# A nanobody on a helical face of an amidotransferase domain

The surface this nanobody covers is mostly helical, with a hydrophobic middle and charged side chains along its rim. It belongs to an Asn/Gln amidotransferase domain-containing protein from a candidate bacterial phylum. All structures and binding changes described here are computational predictions, not experimental observations.

Target sequence: MYKRQLLKSKDVQGEDFLITPENFAELINLIEQGKISSAAAKEVLREMFSKGADPSHIIEEKGLTQVSNAKDLDKIVEKVISDNKDAVEDIRKGKTTVIKFLVGKVMAESKGQANPQVAEKLLSEKLSN

Starting nanobody: QVQLVESGGGVVQAGGSLRLSCAASGSSFRLLVVAWYRQAPGNVRRLVAAINLEDGITNYEDSVRGRFTISRDNAENTVSLQMNSLKPEDTAIYYCNVLVEDLATGRLRHSWGQGTQVTVSS

Co-folded model of the target and the binder:
């Protein structure tokens, strides 16, 4: 059998590019671990059906990874605090609703990849003086 | 939480047809994907057909393409697999697998049916 014929079969229906129980389980695990949002998971599903690629390839290709670990966000959050000293002062004066403005800055700095609940928690902890 | 009822399996002569159904029930969920898998003795579970219920796009294993059709029934949360021109090689336990969204939390979950035997005699 020619290598071209095998590549044609693999490109359309190869195990690497088919929807499999393992691919569905991988997608679910990524959501449960907080690595992608439910909205991103629906986009991954569309790509799996149309292209047959596995979830990890689609997520990397489209930049859909959610950053949920406080350690990974720490550098970004500190930059946001440093860049927005007026908002920080307002929070320390008791304007706690301003923290959502800073969460928005973290989302912008992380290009939408930050988990907003983790970002808010980390901001609250760093500014609680 | 989500309960699955599979039906439609049985014994059929080669060249015959069967229609499998997978009905999901429960509260506060949206059905996103339904997939049929099959497992012959000594083999791994393999995808047969799947449908993404958000956009209606389907996917089929090569060996069943043109013979099997996955479709949503008029009944909400029911998906059927019409199996035509059955061959002895189609003999397997067929499993429904569903991906659902919990409308209260937005979380995705998947569940397996208990399986239904399809036997195609020559």
């Amino acid at each position: 059998m020619y290598k071209r014929q095998l590549l044609k079969s693999k490109d359309v229906q190869g195990e690497d590019f088919l929807i499999t129980p393992e691919n569905f389980a991988e997608l679910i695990n990524l959501i449960e671990q907080g690595k992608i949002s439910s909205a991103a998971a629906k986009e991954v599903l569309r790509e799996m059906f149309s292209k047959g690629a596995d979830p990890s390839h689609i997520i990397e290709e489209k930049g859909l990874t959610q950053v949920s670990n406080a350690k990974d966000l720490d550098k970004i959050v500190e930059k946001v605090i440093s860049d927005n000293k007026d908002a920080v002062e307002d929070i320390r004066k008791g304007k706690t609703t301003v923290i959502k403005f800073l969460v928005g800055k973290v989302m912008a700095e992380s290009k939408g990849q930050a988990n907003p609940q983790v970002a808010e928690k980390l901001l609250s902890e760093k500014l609680s003086n | 939480q989500v309960q699955l009822v599979e039906s439609g399996g049985g014994v059929v002569q080669a060249g015959g047809s069967l229609r499998l159904s997978c009905a999901a029930s429960g509260s506060s969920f949206r059905l996103l994907v339904v997939a049929w898998y099959r497992q012959a003795p000594g083999n791994v579970r393999r995808l047969v057909a799947a449908i993404n219920l958000e956009d209606g796009i389907t996917n089929y294993e090569d060996s069943v393409r043109g013979r099997f059709t996955i479709s949503r029934d008029n009944a909400e949360n029911t998906v059927s697999l019409q199996m035509n021109s059955l061959k002895p090689e189609d003999t397997a336990i067929y499993y429904c697998n569903v991906l659902v969204e919990d409308l209260a939390t937005g979380r995705l979950r998947h569940s397996w049916g208990q399986g239904t035997q399809v036997t195609v005699s020559s």

Numbering is sequential along each chain, not by an antibody scheme. At the outset, binder V33 and L99 meet a patch formed by target F24, I28 and L45, and CDR2 gathers around target F49. Binder E101 and R107 form salt bridges with target K42 and E32. Each candidate makes changes to the nanobody and is compared with the parent sequence, the best design so far.

## The hydrophobic middle

The first candidate combines A50M, E54M and I57W in CDR2 with L99I in CDR3. It ranks lower than the parent sequence, and no reliable binding pose emerges. Binder A50 and I57 both rest on target F49, so larger side chains may crowd that ring, although any of the changes could be responsible.

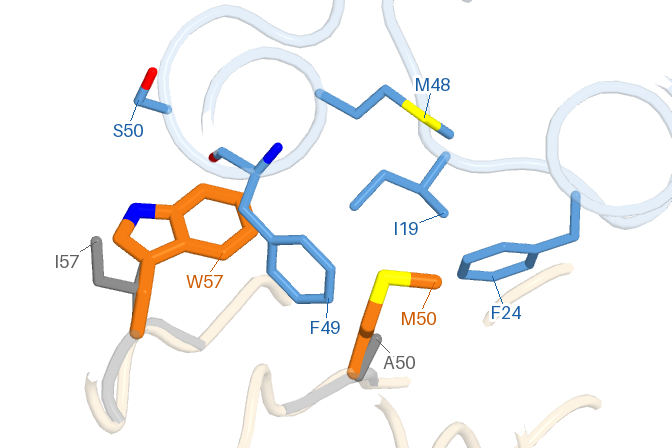
Binder I57W and A50M are overlaid on the parent's pose near target I19, F24 and F49, with old side chains gray, new ones orange and target residues blue. In every panel, a dashed line is a polar contact in that particular model; the text counts only contacts that most of the models share.

V33I, G106F and R107W together also rank lower, leaving the pose uncertain. In the parent, CDR1's V33 touches target F24, L45 and F49, while the backbone of CDR3's G106 hydrogen-bonds to target S38. Tryptophan cannot reproduce R107's salt bridge to target E32, which is one possible cost.

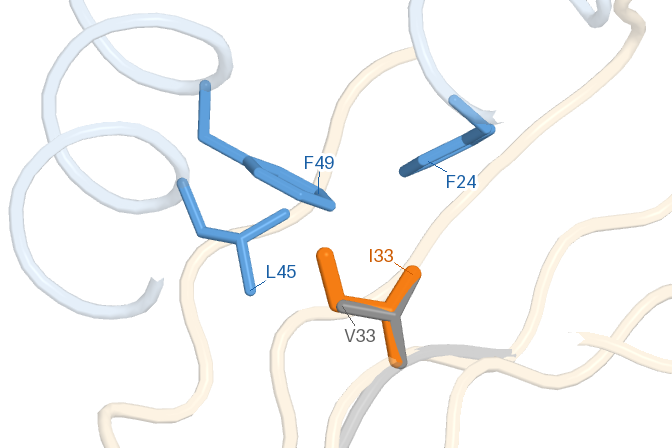
Binder V33I is overlaid on the parent's pose beside target F24, L45 and F49.

With I51P, E54F, L99F and G106P, the candidate ranks lower and has no dependable placement. Proline restricts the backbone and removes its amide hydrogen, potentially disturbing both CDR2 and CDR3. Phenylalanine may also fit poorly where binder L99 lies against target I28 and L45.

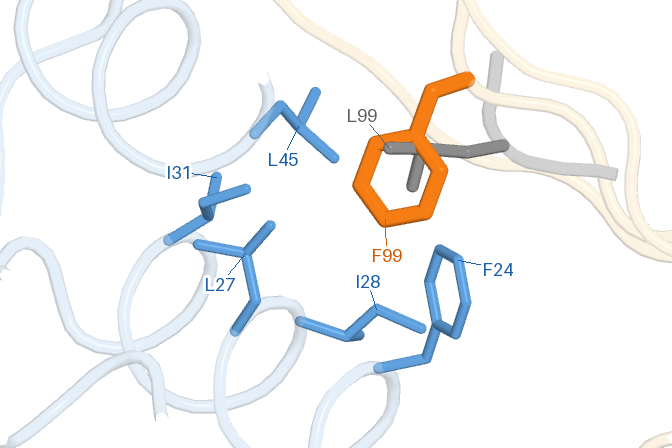
Binder L99F is shown with target F24, L27, I28, I31 and L45.

V33Y alone ranks lower. The complex can no longer be modelled with confidence, which suggests that the space among target F24, L45 and F49 accommodates valine but not a large ring with a hydroxyl group.

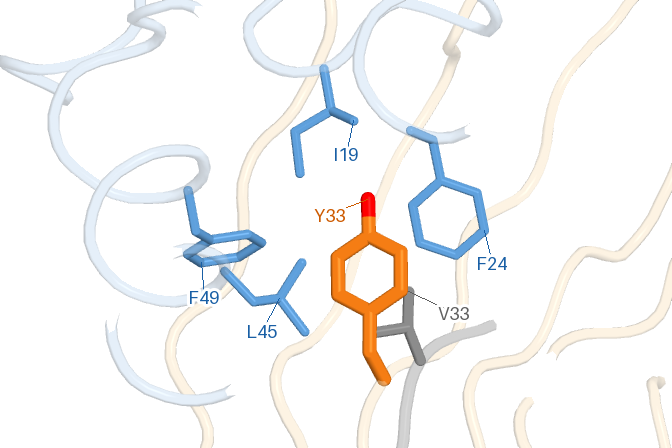
Binder V33Y is shown with target I19, F24, L45 and F49.

## Around F49 and the charged rim

A lower rank follows from L32K, N59Y, R107F and R109Y, again without a trustworthy pose. Binder L32 grazes target K42, so lysine there could bring like charges together. The changes also remove R107's charge opposite target E32 and put a ring where binder N59 meets target I19. Their effects cannot be separated.

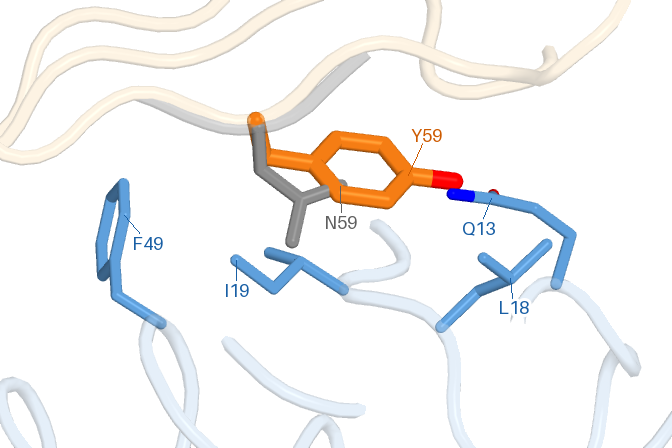
Binder N59Y is overlaid on the parent's pose near target Q13, L18, I19 and F49.

The candidate carrying A50Q, N52M and L99I ranks lower, its position on the target unresolved. Binder A50 and N52 both contact target F49, and longer side chains may not fit there together. Isoleucine at 99 branches closer to the backbone than leucine, which could alter the fit against target I28 and L45.

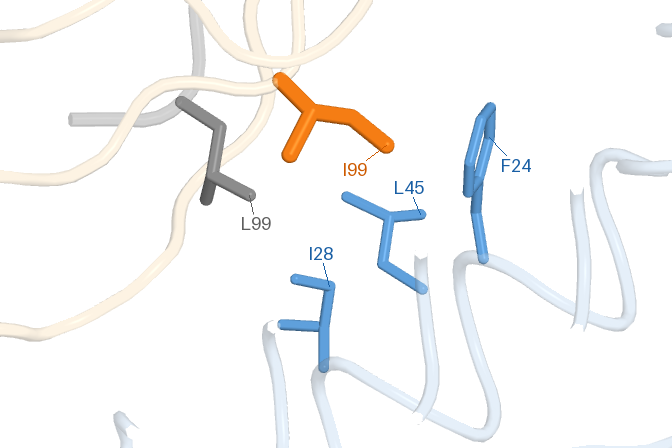
Binder L99I is shown with target F24, I28 and L45.

R30D, T58Y, G106Q and R109I leave the rank about level. Replacing CDR1's R30 removes a positive charge near target K42, but the aspartate finds no lasting partner, nor do binder Y58 and I109. Q106 keeps the hydrogen bond to target S38, which uses the backbone, and framework L47 gains contact with target F17. The parent sequence stays.

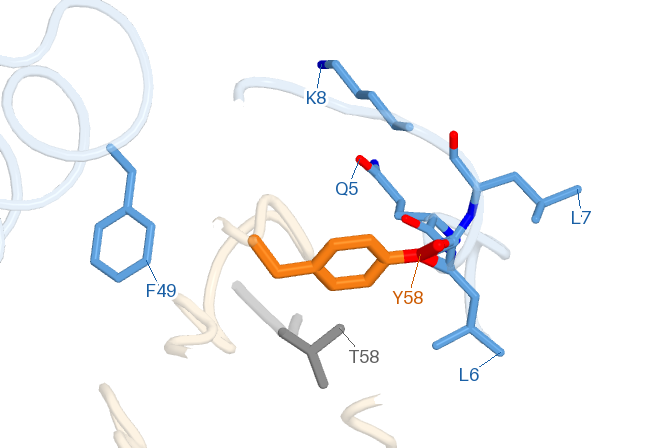
Binder T58Y is shown with target Q5, L6, L7, K8 and F49.

Combining N52D, E54R and G106N ranks lower and yields no credible pose. Binder E54 lies at the edge of target K42 and R46, where arginine would probably be repelled. Aspartate at 52 would meanwhile set a charge against the ring of target F49.

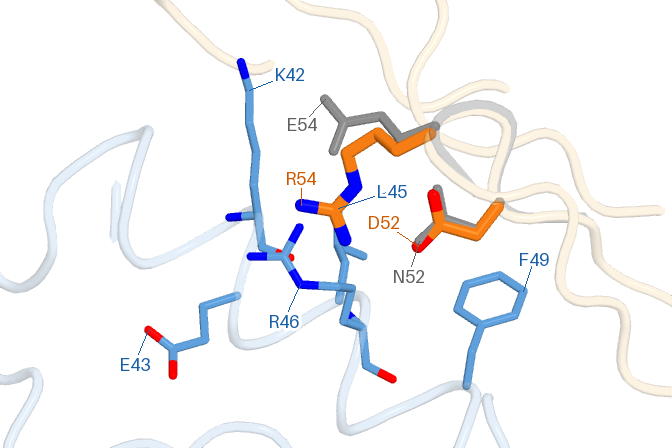
Binder E54R and N52D are overlaid on the parent's pose near target K42, L45, R46 and F49.

On its own, V33I ranks lower. A single added methylene is enough to make the pose unreliable. Taken with the tyrosine result, this implies a tight fit against target F24, L45 and F49, and it could account for the earlier combination containing V33I.

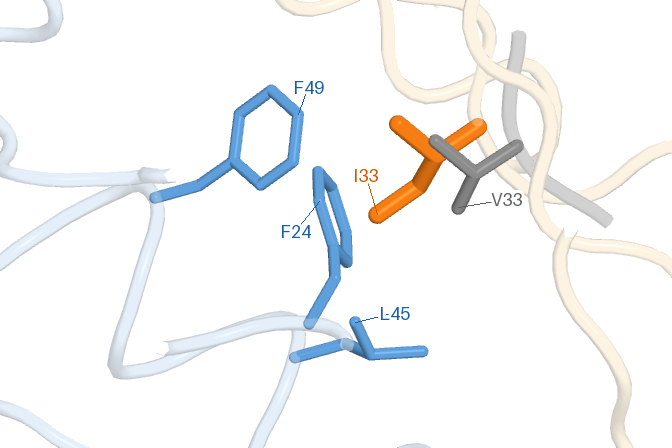
Binder V33I is shown with target F24, L45 and F49.

N52Q, E54S and N97V make another candidate that ranks lower, with no settled pose to inspect. It lengthens a polar side chain on target F49, removes a negative charge near target K42 and R46, and alters a CDR3 residue that only brushes target F24. Which of these matters is unclear.

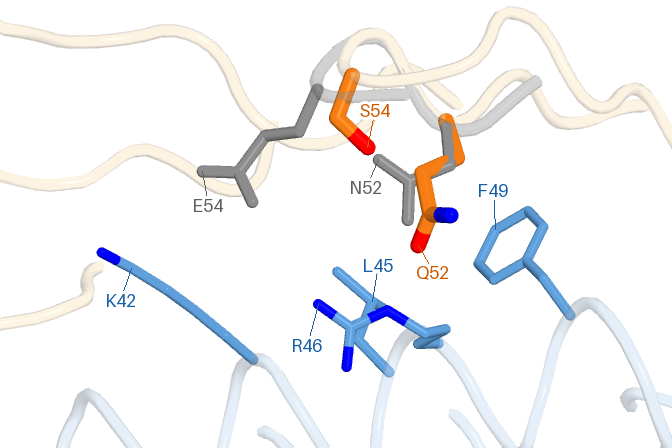
Binder N52Q and E54S are shown with target K42, L45, R46 and F49.

The rank is essentially unchanged by R30T, I51L, D55N and G106N. Binder L51 and N55 remain marginal to target F49 and R46, N106 retains the backbone bond to target S38, and L99 adds contact with target F24. Removing R30's charge again brings no net gain, and the starting design remains the parent.

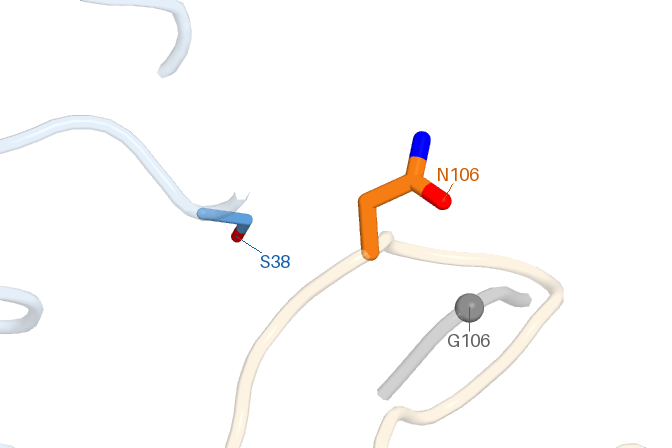
Binder G106N is shown with target S38.

## The loop beside F49

N59R alone ranks far higher. At this CDR2 position, asparagine rests on target I19. Arginine reaches further, lying against target F49, hydrogen-bonding to its backbone and forming a salt bridge with target E15. Its flexible stem and hydrogen-donating tip appear well suited to a site that offers both a ring and oxygen atoms. Elsewhere, binder H110 gains contact with target P21 and G106 loses its bond to target S38. This candidate becomes the parent sequence.

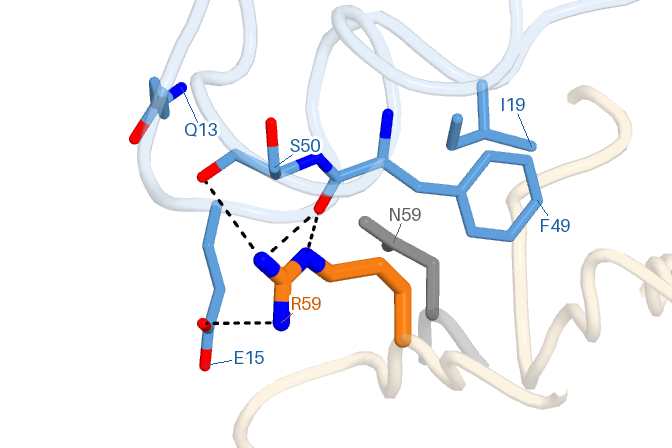
Binder N59R is shown with target Q13, E15, I19, F49 and S50.

## The helices under CDR3

Adding G106M, L108F and H110N produces a candidate that ranks higher. Where binder L108 meets target I31, phenylalanine also covers S38 and A41, suggesting room for a broader hydrophobic group. Binder N110 trades histidine's contacts with target P21 and I28 for F24, M106 stays peripheral, and E54 gains a salt bridge with target K42. No change is isolated, and all three are carried forward.

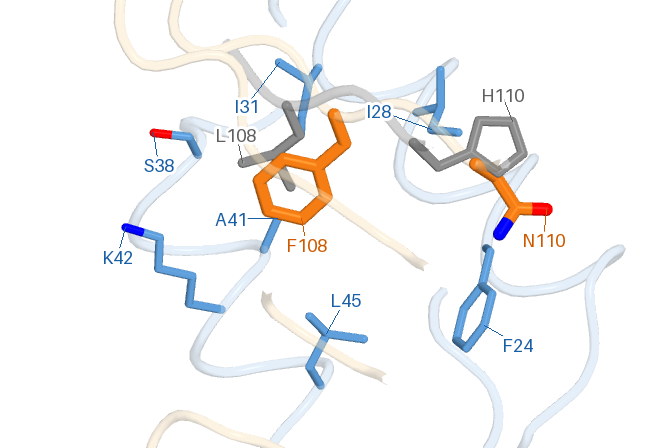
Binder L108F and H110N are shown with target F24, I28, I31, S38, A41, K42 and L45.

## CDR2 against the F49 helix

With N52L, I57T, V100T and M106H, the design ranks higher again. Leucine at 52 extends asparagine's contact with target F49 to L45 and R46, plausibly because its branched, nonpolar shape fits there. Binder T57 stays on F49, T100 makes no persistent contact, and H106 remains marginal. Binder E54 shifts from target K42 to R46, giving up the K42 salt bridge, and R59 loses a hydrogen bond to the backbone of target S50. The credit belongs to the set, which passes into the parent sequence.

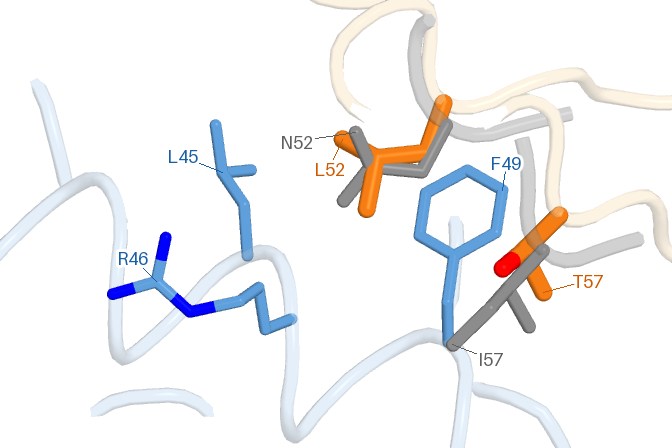
Binder N52L and I57T are shown with target L45, R46 and F49.

I51F, R59W and N97D rank far lower. Binder R59 lies on target I19 and F49 and bonds to the F49 backbone, whereas tryptophan gives up these contacts for target F17. Binder A50 also loses target I19, F51 hardly engages F49, and D97 puts a charge against target F24. Losing the arginine is a likely cause, given its earlier benefit, though the aspartate may contribute. These changes are not kept.

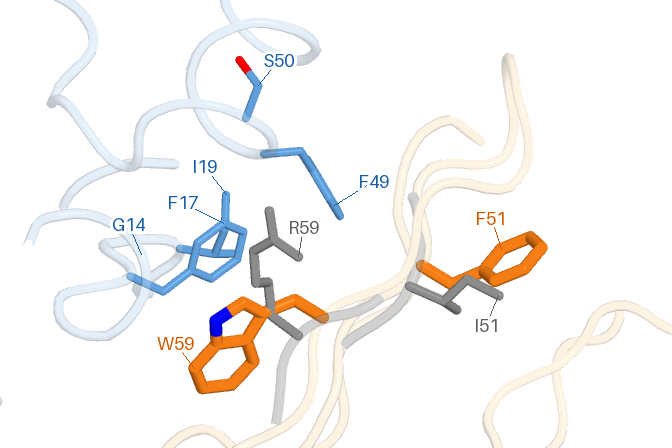
Binder R59W and I51F are shown with target G14, F17, I19, F49 and S50.

## The interface as a whole

The best design carries N52L, I57T, N59R, V100T, G106H, L108F and H110N. It ranks far higher than the start, and its predicted interface is moderately confident.

Final nanobody: QVQLVESGGGVVQAGGSLRLSCAASGSSFRLLVVAWYRQAPGNVRRLVAAILLEDGTTRYEDSVRGRFTISRDNAENTVSLQMNSLKPEDTAIYYCNVLTEDLATHRFRNSWGQGTQVTVSS

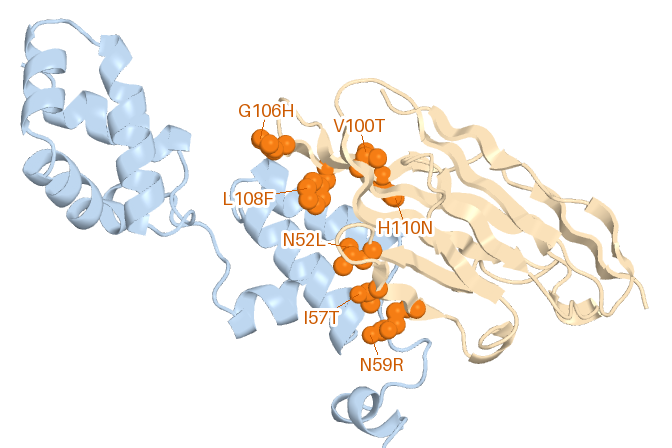
The final complex shows the target in pale blue and the binder in pale orange, with side chains that differ from the start as orange spheres.

The predictions favor a close hydrophobic fit over target F24, I28, L45 and F49, supplied by binder V33, A50, L52 and L99. Arginine at binder 59 has the clearest support. In the final model it lies on target I19 and F49 and bonds to the F49 backbone, although the E15 salt bridge does not persist. L52 and an aromatic F108, over target L27, I31 and A41, are supported only as parts of combinations.

At the rim, the favored design keeps complementary charges, with binder E54, E101 and R107 facing target R46, K42 and E32. Framework Y37 and W112 cover target P21, while binder positions 30 and 106 accept several side chains.

The predictions argue most directly against enlarging V33. More tentatively, they discourage aromatic rings at 59, larger residues at 50, replacing L99, and removing the charge of E54 or R107.